How do you bind a surface that is part grease and part charge? This site on a plasmid-related protein from Pseudomonadota sets nonpolar side chains beside glutamates, a lysine and both ends of the chain shown. Burying nonpolar groups is generally favorable, while stripping water from charged ones has a cost that new interactions must repay.

Our binder is a nanobody, and each mutant is built on the best design so far, the incumbent. All structures and outcomes here are a model's predictions, plausible but untested by experiment.

Target: MTVEETLLNRYGGSPLLSLEQLAEVLHRSKDGLRISLSSDNEMSAKLRSCKVKIGRRIYFKTSAIARVIEEA

Starting binder: AVQLQASGGGFVQPGGSLRLSCAASGFTISNSNLGWFRQAPGKEREFVSYIILRVNFTYYADSVKGRFTISRDNSKNTVYLQMNSLRAEDTATYYCAKGERRVKSVSAATMLYWGQGTQVTVSS

In silico complex, binder last:
């Protein structure tokens, strides 16, 4: 079983994760994750590269998040 | 040398609970990927749970989701498996295993090191 398969199963097959869902994945609070995404470090940069904006909402590509977790 | 020591197995009634421990030596778990597998007689060793410690990512086999929780205590260099609501089909030898740093797929075939098993028997 892969990380991507796990994320898809957990979140209804969605190709995108909300900020709240990503916080659940990483066992962080939503606010804690929001703050860390502004940090100047390699992990924060990798997570930001997974971000997509759709309208006024921010999401994260499920497949890209899976790669970041696999390579951690 | 990398060593993994699983313990905490035993006999328990259906609906009961057990907590397994996997004490690691020869490496620090905080930068590692560790998991639990189990094997019933006549069956292949199957995935139970896994943790990618650097990002605190956990995942579980569908058969144990909601009942089992993998956790860690870095100060004791130990990973745990809390098993609740145990059923007869959970009867197996449970193994702790260390996987590769970069995780593409988690299966028995991708584990690098195995601990000795600890027996869990669930029966009335």

Numbering runs sequentially along each chain, with no antibody scheme. Residues belong to the binder unless marked as the target's.

## Mutant 1: Arg54 and Asn56

Problem: The starting design has no reliably placed interface, so its contacts are unknown. In which direction do phenylalanine in place of Arg54 and aspartate in place of Asn56, both in the CDR2 loop, push binding?

Solution: Downward, by prediction. The loop becomes more negative, but no dependable pose emerges to explain the loss.

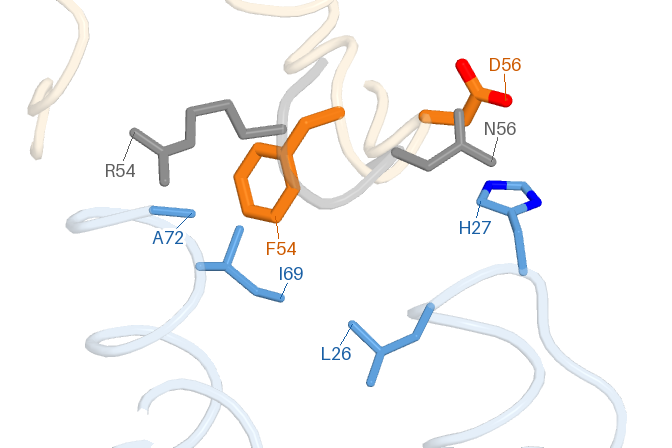
Phe54 and Asp56 with target Leu26, His27, Ile69 and Ala72; close-ups show old side chains in gray, new ones in orange and target residues in blue. Dashes in these pictures mark polar contacts in a single prediction; the description keeps to bonds found in a majority of the models.

## Mutant 2: Val55 and Phe57

Problem: Say we put arginine in place of Val55 and glutamate in place of Phe57, also in CDR2. Gain, loss, or no real change?

Solution: A predicted loss. Charging two nonpolar positions may remove useful greasy surface, though the pose remains uncertain.

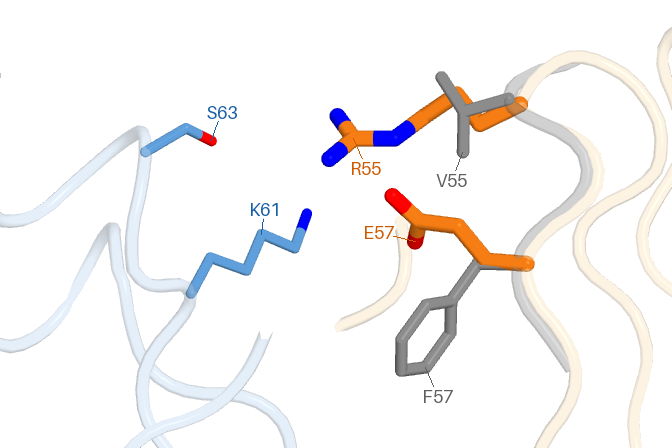
Arg55 and Glu57 with target Lys61 and Ser63, the old binder overlaid on the new pose.

## Mutant 3: Arg54 and Asn56 again

Problem: Would skipping lysine in place of Arg54, with glycine in place of Asn56, mean missing a better binder?

Solution: No, it is expected to bind about the same. Lysine preserves the positive charge, and the binder still finds no clear placement.

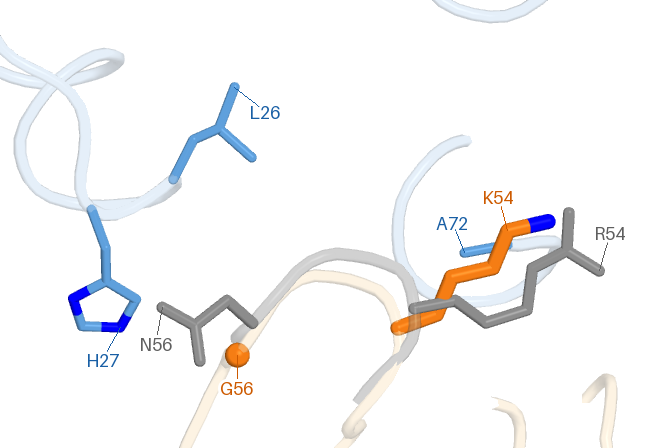
Lys54 and Gly56 with target Leu26, His27 and Ala72.

## Mutant 4: Phe57 and Tyr59

Problem: Is glutamine in place of both Phe57 and Tyr59, two CDR2 aromatics, likely to harm binding?

Solution: Yes, it is predicted to be harmful. The rings may offer broad packing surfaces that glutamine lacks, but there are no trustworthy contacts to check.

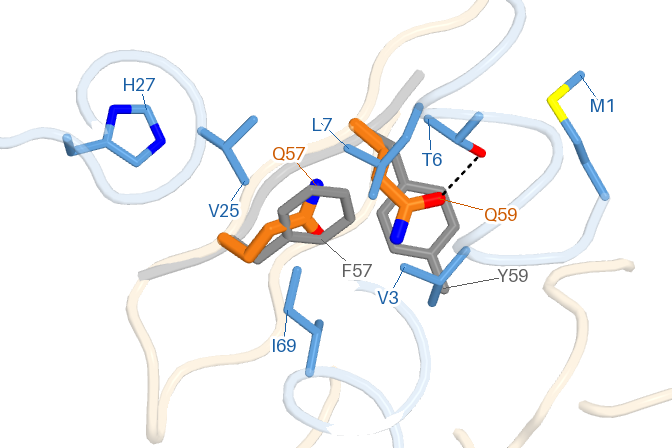
Gln57 and Gln59 with target Met1, Val3, Thr6, Leu7, Val25, His27 and Ile69.

## Mutant 5: Leu53 and Lys104

Problem: Which way do valine in place of Leu53 in CDR2 and threonine in place of Lys104 in CDR3 move binding?

Solution: Downward, in the model. Both side chains shorten and a charge disappears, but an unsettled pose leaves the cause open.

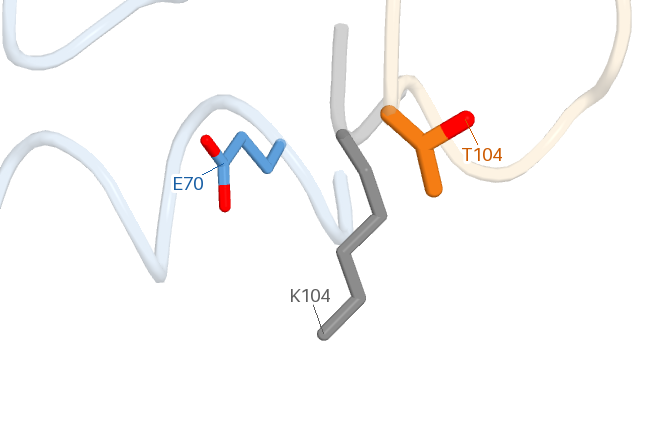
Thr104 with target Glu70.

## Mutant 6: Asn56 and Glu100

Problem: Suppose glycine goes in place of both Asn56 in CDR2 and Glu100 in CDR3. Gain, loss, or neither?

Solution: No real change is predicted, and the placement stays unclear. The starting design remains the incumbent.

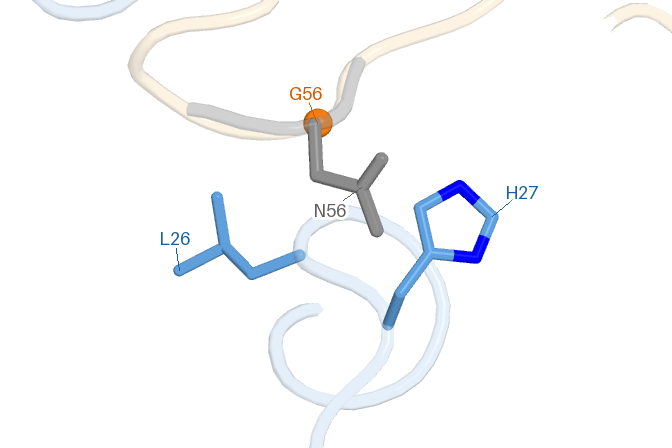
Gly56 with target Leu26 and His27.

## Mutant 7: Arg102

Problem: If we left glycine in place of Arg102, in CDR3, off the panel, would we miss a better binder?

Solution: Yes, it is predicted to bind better, and it becomes the incumbent. A well-defined pose appears, with a backbone-to-backbone hydrogen bond between Gly102 and target Glu70. Having no side chain, glycine probably lets the loop bend or approach closely enough to make that bond.

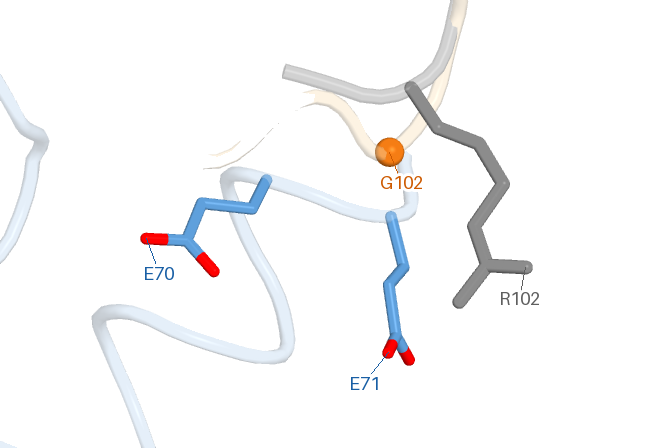
Gly102 with target Glu70 and Glu71.

## Mutant 8: Lys104

Problem: Lys104 rests against target Thr2 and Glu70. Is arginine in its place likely to be harmful?

Solution: No, it is modelled as neutral, and the incumbent stays. Arg104 keeps that packing and adds a salt bridge to target Glu70, while Arg101 no longer sits near the like-charged target Lys46. These apparent benefits bring no clear gain, perhaps because water competes for the salt bridge.

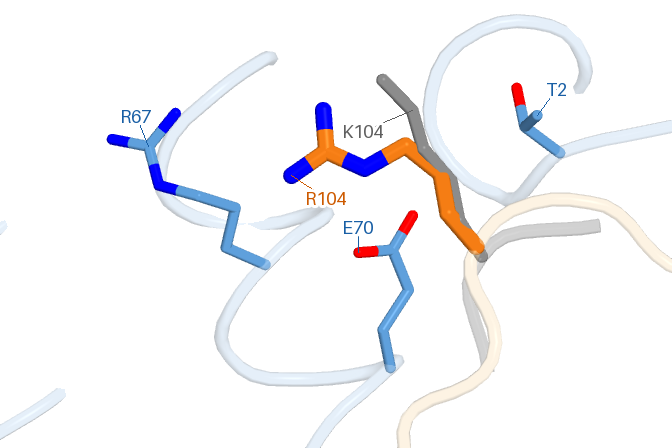
Arg104 with target Thr2, Arg67 and Glu70.

## Mutant 9: Gly102

Problem: Gly102 bonds to the backbone of target Glu70. In which direction does lysine in its place push binding?

Solution: Downward, by prediction, and the pose becomes uncertain again. A positive charge might seem suited to nearby glutamates, but lysine, like the original arginine, probably hinders the backbone's approach.

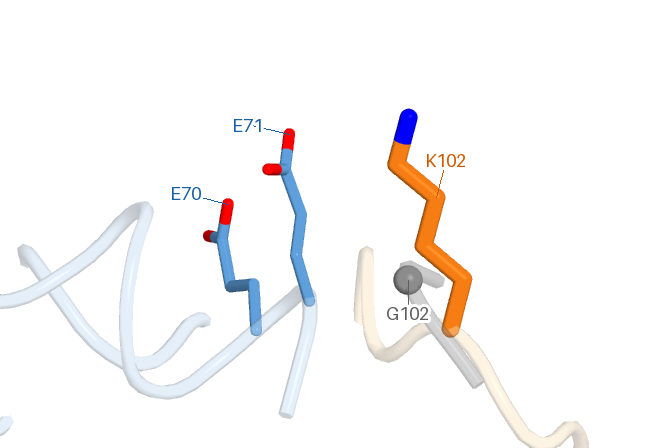
Lys102 with target Glu70 and Glu71.

## Mutant 10: Asn56 and Lys104

Problem: Asn56 lies against target His27 and makes a backbone hydrogen bond to it, while Lys104 contacts target Thr2 and Glu70. Say we put tryptophan in place of both. Gain, loss, or no real change?

Solution: A large predicted loss, with no reliable pose left. Either bulky ring might be too much for its position, and this pair cannot tell us which.

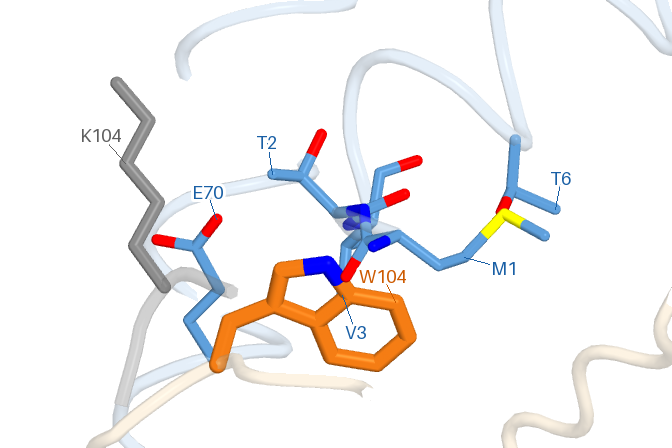
Trp104 with target Met1, Thr2, Val3, Thr6 and Glu70, the mutant overlaid on the earlier design's pose.

## Mutant 11: Lys104 and Ser105

Problem: Lys104 meets target Thr2 and Glu70, and Ser105 only grazes target Met1 and Thr2. Would passing over arginine in place of both mean missing a better binder?

Solution: Yes, predicted binding improves, and both mutations carry forward. Arg104 keeps lysine's packing, while Arg105 settles against target Thr2 and forms a salt bridge with target Glu5. Arg101 gives up its packing against target Ala72. Since Arg104 alone makes little difference, Arg105 probably drives the gain by reaching a charge that serine cannot.

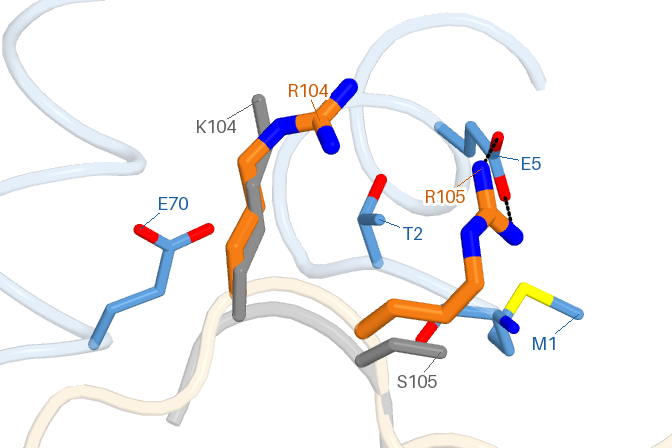
Arg104 and Arg105 with target Met1, Thr2, Glu5 and Glu70.

## Mutant 12: Asn56 and Val103

Problem: Asn56 engages target His27, and Val103 in CDR3 just brushes target Glu70. Are valine in place of Asn56 and leucine in place of Val103 likely to do harm?

Solution: No, they are predicted to help, making this the new incumbent. Val56 retains the packing and backbone hydrogen bond with target His27, and Leu103 still only brushes target Glu70. The contacts do not explain the gain, and neither mutation can claim it alone.

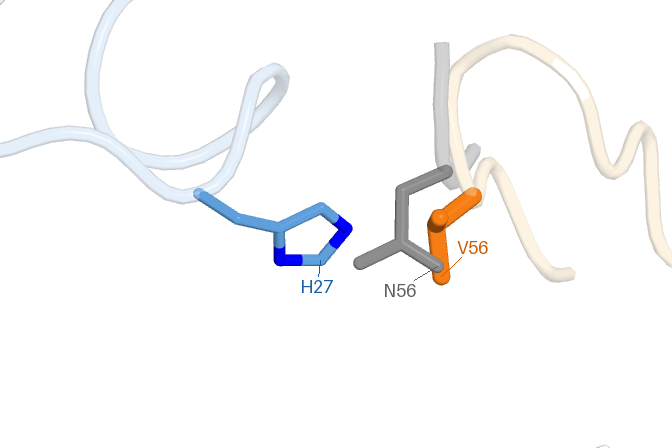
Val56 with target His27.

## Mutant 13: Leu103 and Arg104

Problem: Leu103 skims target Glu70. Arg104 now forms a salt bridge with that glutamate, packs against it and target Thr2, and lies near the like-charged target Arg67. Which way do tyrosine in place of Leu103 and methionine in place of Arg104 push binding?

Solution: Sharply downward, in the model, and the pose loses definition. Methionine cannot form the salt bridge and tyrosine may crowd the loop, so either could be responsible.

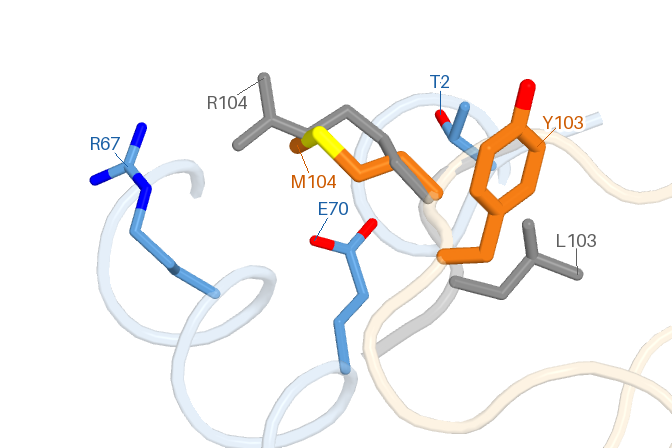
Tyr103 and Met104 with target Thr2, Arg67 and Glu70.

## Mutant 14: Ser32 and Phe57

Problem: Ser32 in CDR1 has no consistent target contact, whereas Phe57 nestles among target Val3, Thr6, Leu7, Val25 and Ile69. Say we put asparagine in place of Ser32 and tyrosine in place of Phe57. Gain, loss, or neither?

Solution: A predicted gain, and both mutations join the incumbent. Tyr57 keeps the nonpolar contacts and hydrogen-bonds to target Thr6, although Thr58 loses a backbone hydrogen bond to target Arg10. Asn32 makes no lasting contact. A ring with a polar tip plausibly suits this patch, but tyrosine is not tested alone.

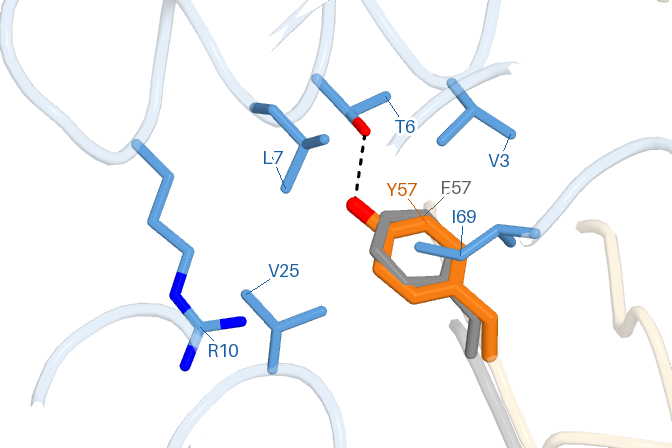
Tyr57 with target Val3, Thr6, Leu7, Arg10, Val25 and Ile69.

## Mutant 15: Ile52 and Gly102

Problem: Ile52 in CDR2 leans on target Ile69, and Gly102 bonds to the backbone of target Glu70. Would skipping arginine in place of Ile52, with proline in place of Gly102, mean missing a better binder?

Solution: No, predicted binding falls steeply. Arg52 contacts target Val3 and Glu70 instead, Pro102 rests on target Glu71, and Arg101 regains packing against target Ala72. These additions apparently cannot make up for the lost nonpolar contact and backbone bond. Proline is rigid and lacks a backbone NH, though the blame may be shared.

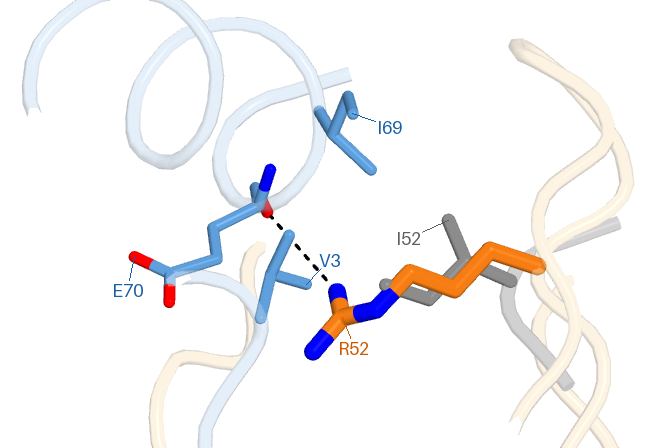
Arg52 with target Val3, Ile69 and Glu70.

## Mutant 16: Leu103 and Arg105

Problem: Leu103 lightly touches target Glu70, while Arg105 lies against target Thr2 and pairs with target Glu5. Are asparagine in place of Leu103 and threonine in place of Arg105 likely to be harmful?

Solution: Yes, binding is expected to weaken. Asn103 keeps the same faint contact, but Thr105 scarcely reaches target Met1 and Thr2. The missing salt bridge is a plausible cause, though position 103 may contribute.

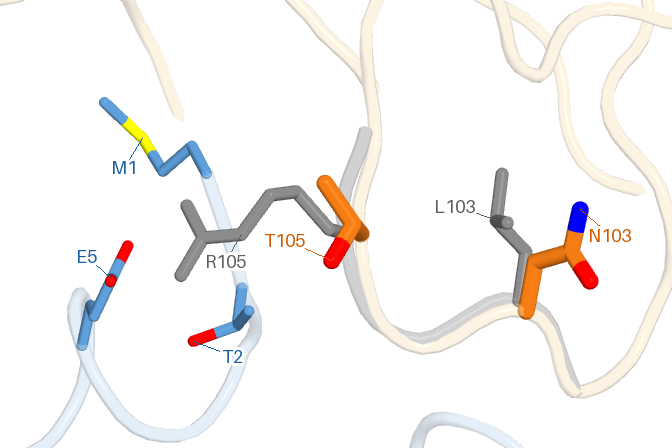
Asn103 and Thr105 with target Met1, Thr2 and Glu5.

## Mutant 17: Leu112

Problem: Leu112 in CDR3 makes no persistent contact with the target. In which direction does aspartate in its place push binding?

Solution: Nowhere much; predicted binding stays put, as does the incumbent. Asp112 also stays clear of the interface, which probably explains why so different a side chain is tolerated.

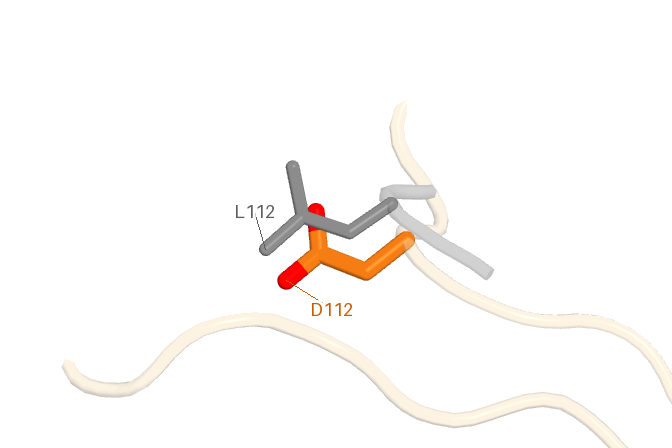
Asp112, with no target residue near enough to draw.

## Mutant 18: Gly102 and Arg105

Problem: Gly102 holds the backbone of target Glu70, and Arg105 engages target Thr2 and Glu5. Suppose we put arginine in place of Gly102 and lysine in place of Arg105. Gain, loss, or no real change?

Solution: A computed loss. Arg102 trades the backbone bond for packing against target Glu71. Lys105 loses the salt bridge and merely grazes target Met1 and Thr2, suggesting that positive charge alone does not secure that pairing. Either mutation could account for the decline.

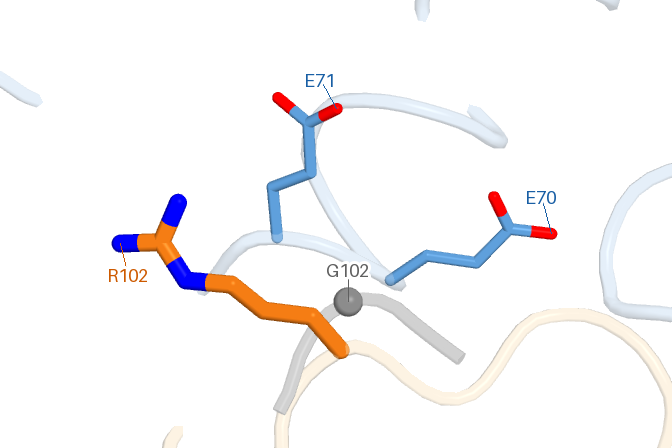
Arg102 with target Glu70 and Glu71.

## What this target wants

The best design is mutant 14, with a confidently modelled interface and far better predicted binding than the start. It carries Asn32, Val56, Tyr57, Gly102, Leu103, Arg104 and Arg105.

Final binder: AVQLQASGGGFVQPGGSLRLSCAASGFTISNNNLGWFRQAPGKEREFVSYIILRVVYTYYADSVKGRFTISRDNSKNTVYLQMNSLRAEDTATYYCAKGERGLRRVSAATMLYWGQGTQVTVSS

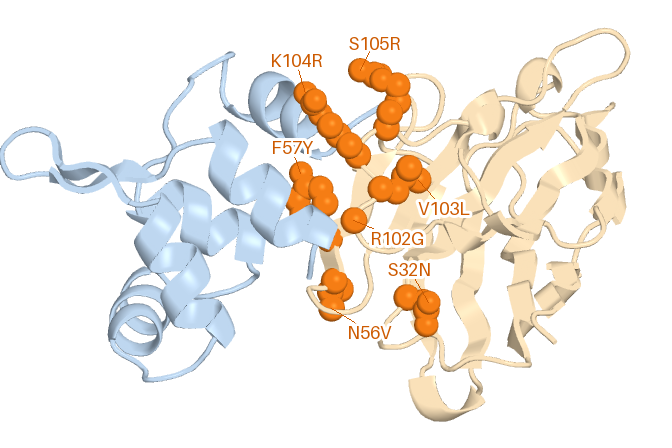
The final complex, with the target in pale blue, the binder in pale orange and side chains that differ from the start as orange spheres.

In CDR2, the predictions favor nonpolar and aromatic side chains. Tyr57 covers target Val3, Leu7, Val25 and Ile69 while hydrogen-bonding to target Thr6. Ile52 and Val55 also meet target Ile69, and Val55 and Arg54 rest on target Ala72. Tyr59 lies against target Met1 and Thr6, with framework Phe47 joining it at the methionine. Position 56 makes a backbone hydrogen bond to target His27 as either asparagine or valine.

In CDR3, they favor close backbone contact and long, positive side chains. Glycine at 102 pairs with the backbone of target Glu70, and Val106 does the same with target Met1. Arg101 hydrogen-bonds to the backbone of target Glu71 and Ala72, despite lying near target Lys46. Position 104 takes lysine or arginine against target Thr2 and Glu70, while 105 appears to prefer arginine for reaching target Glu5.

The clearest thing to avoid, according to the model, is replacing Gly102. With less certainty, since the mutations come in pairs, the predictions also disfavor charges at 52, 55 and 57, losing the rings at 57 and 59, bulky aromatics at 56, 103 and 104, and uncharged side chains at 104 and 105.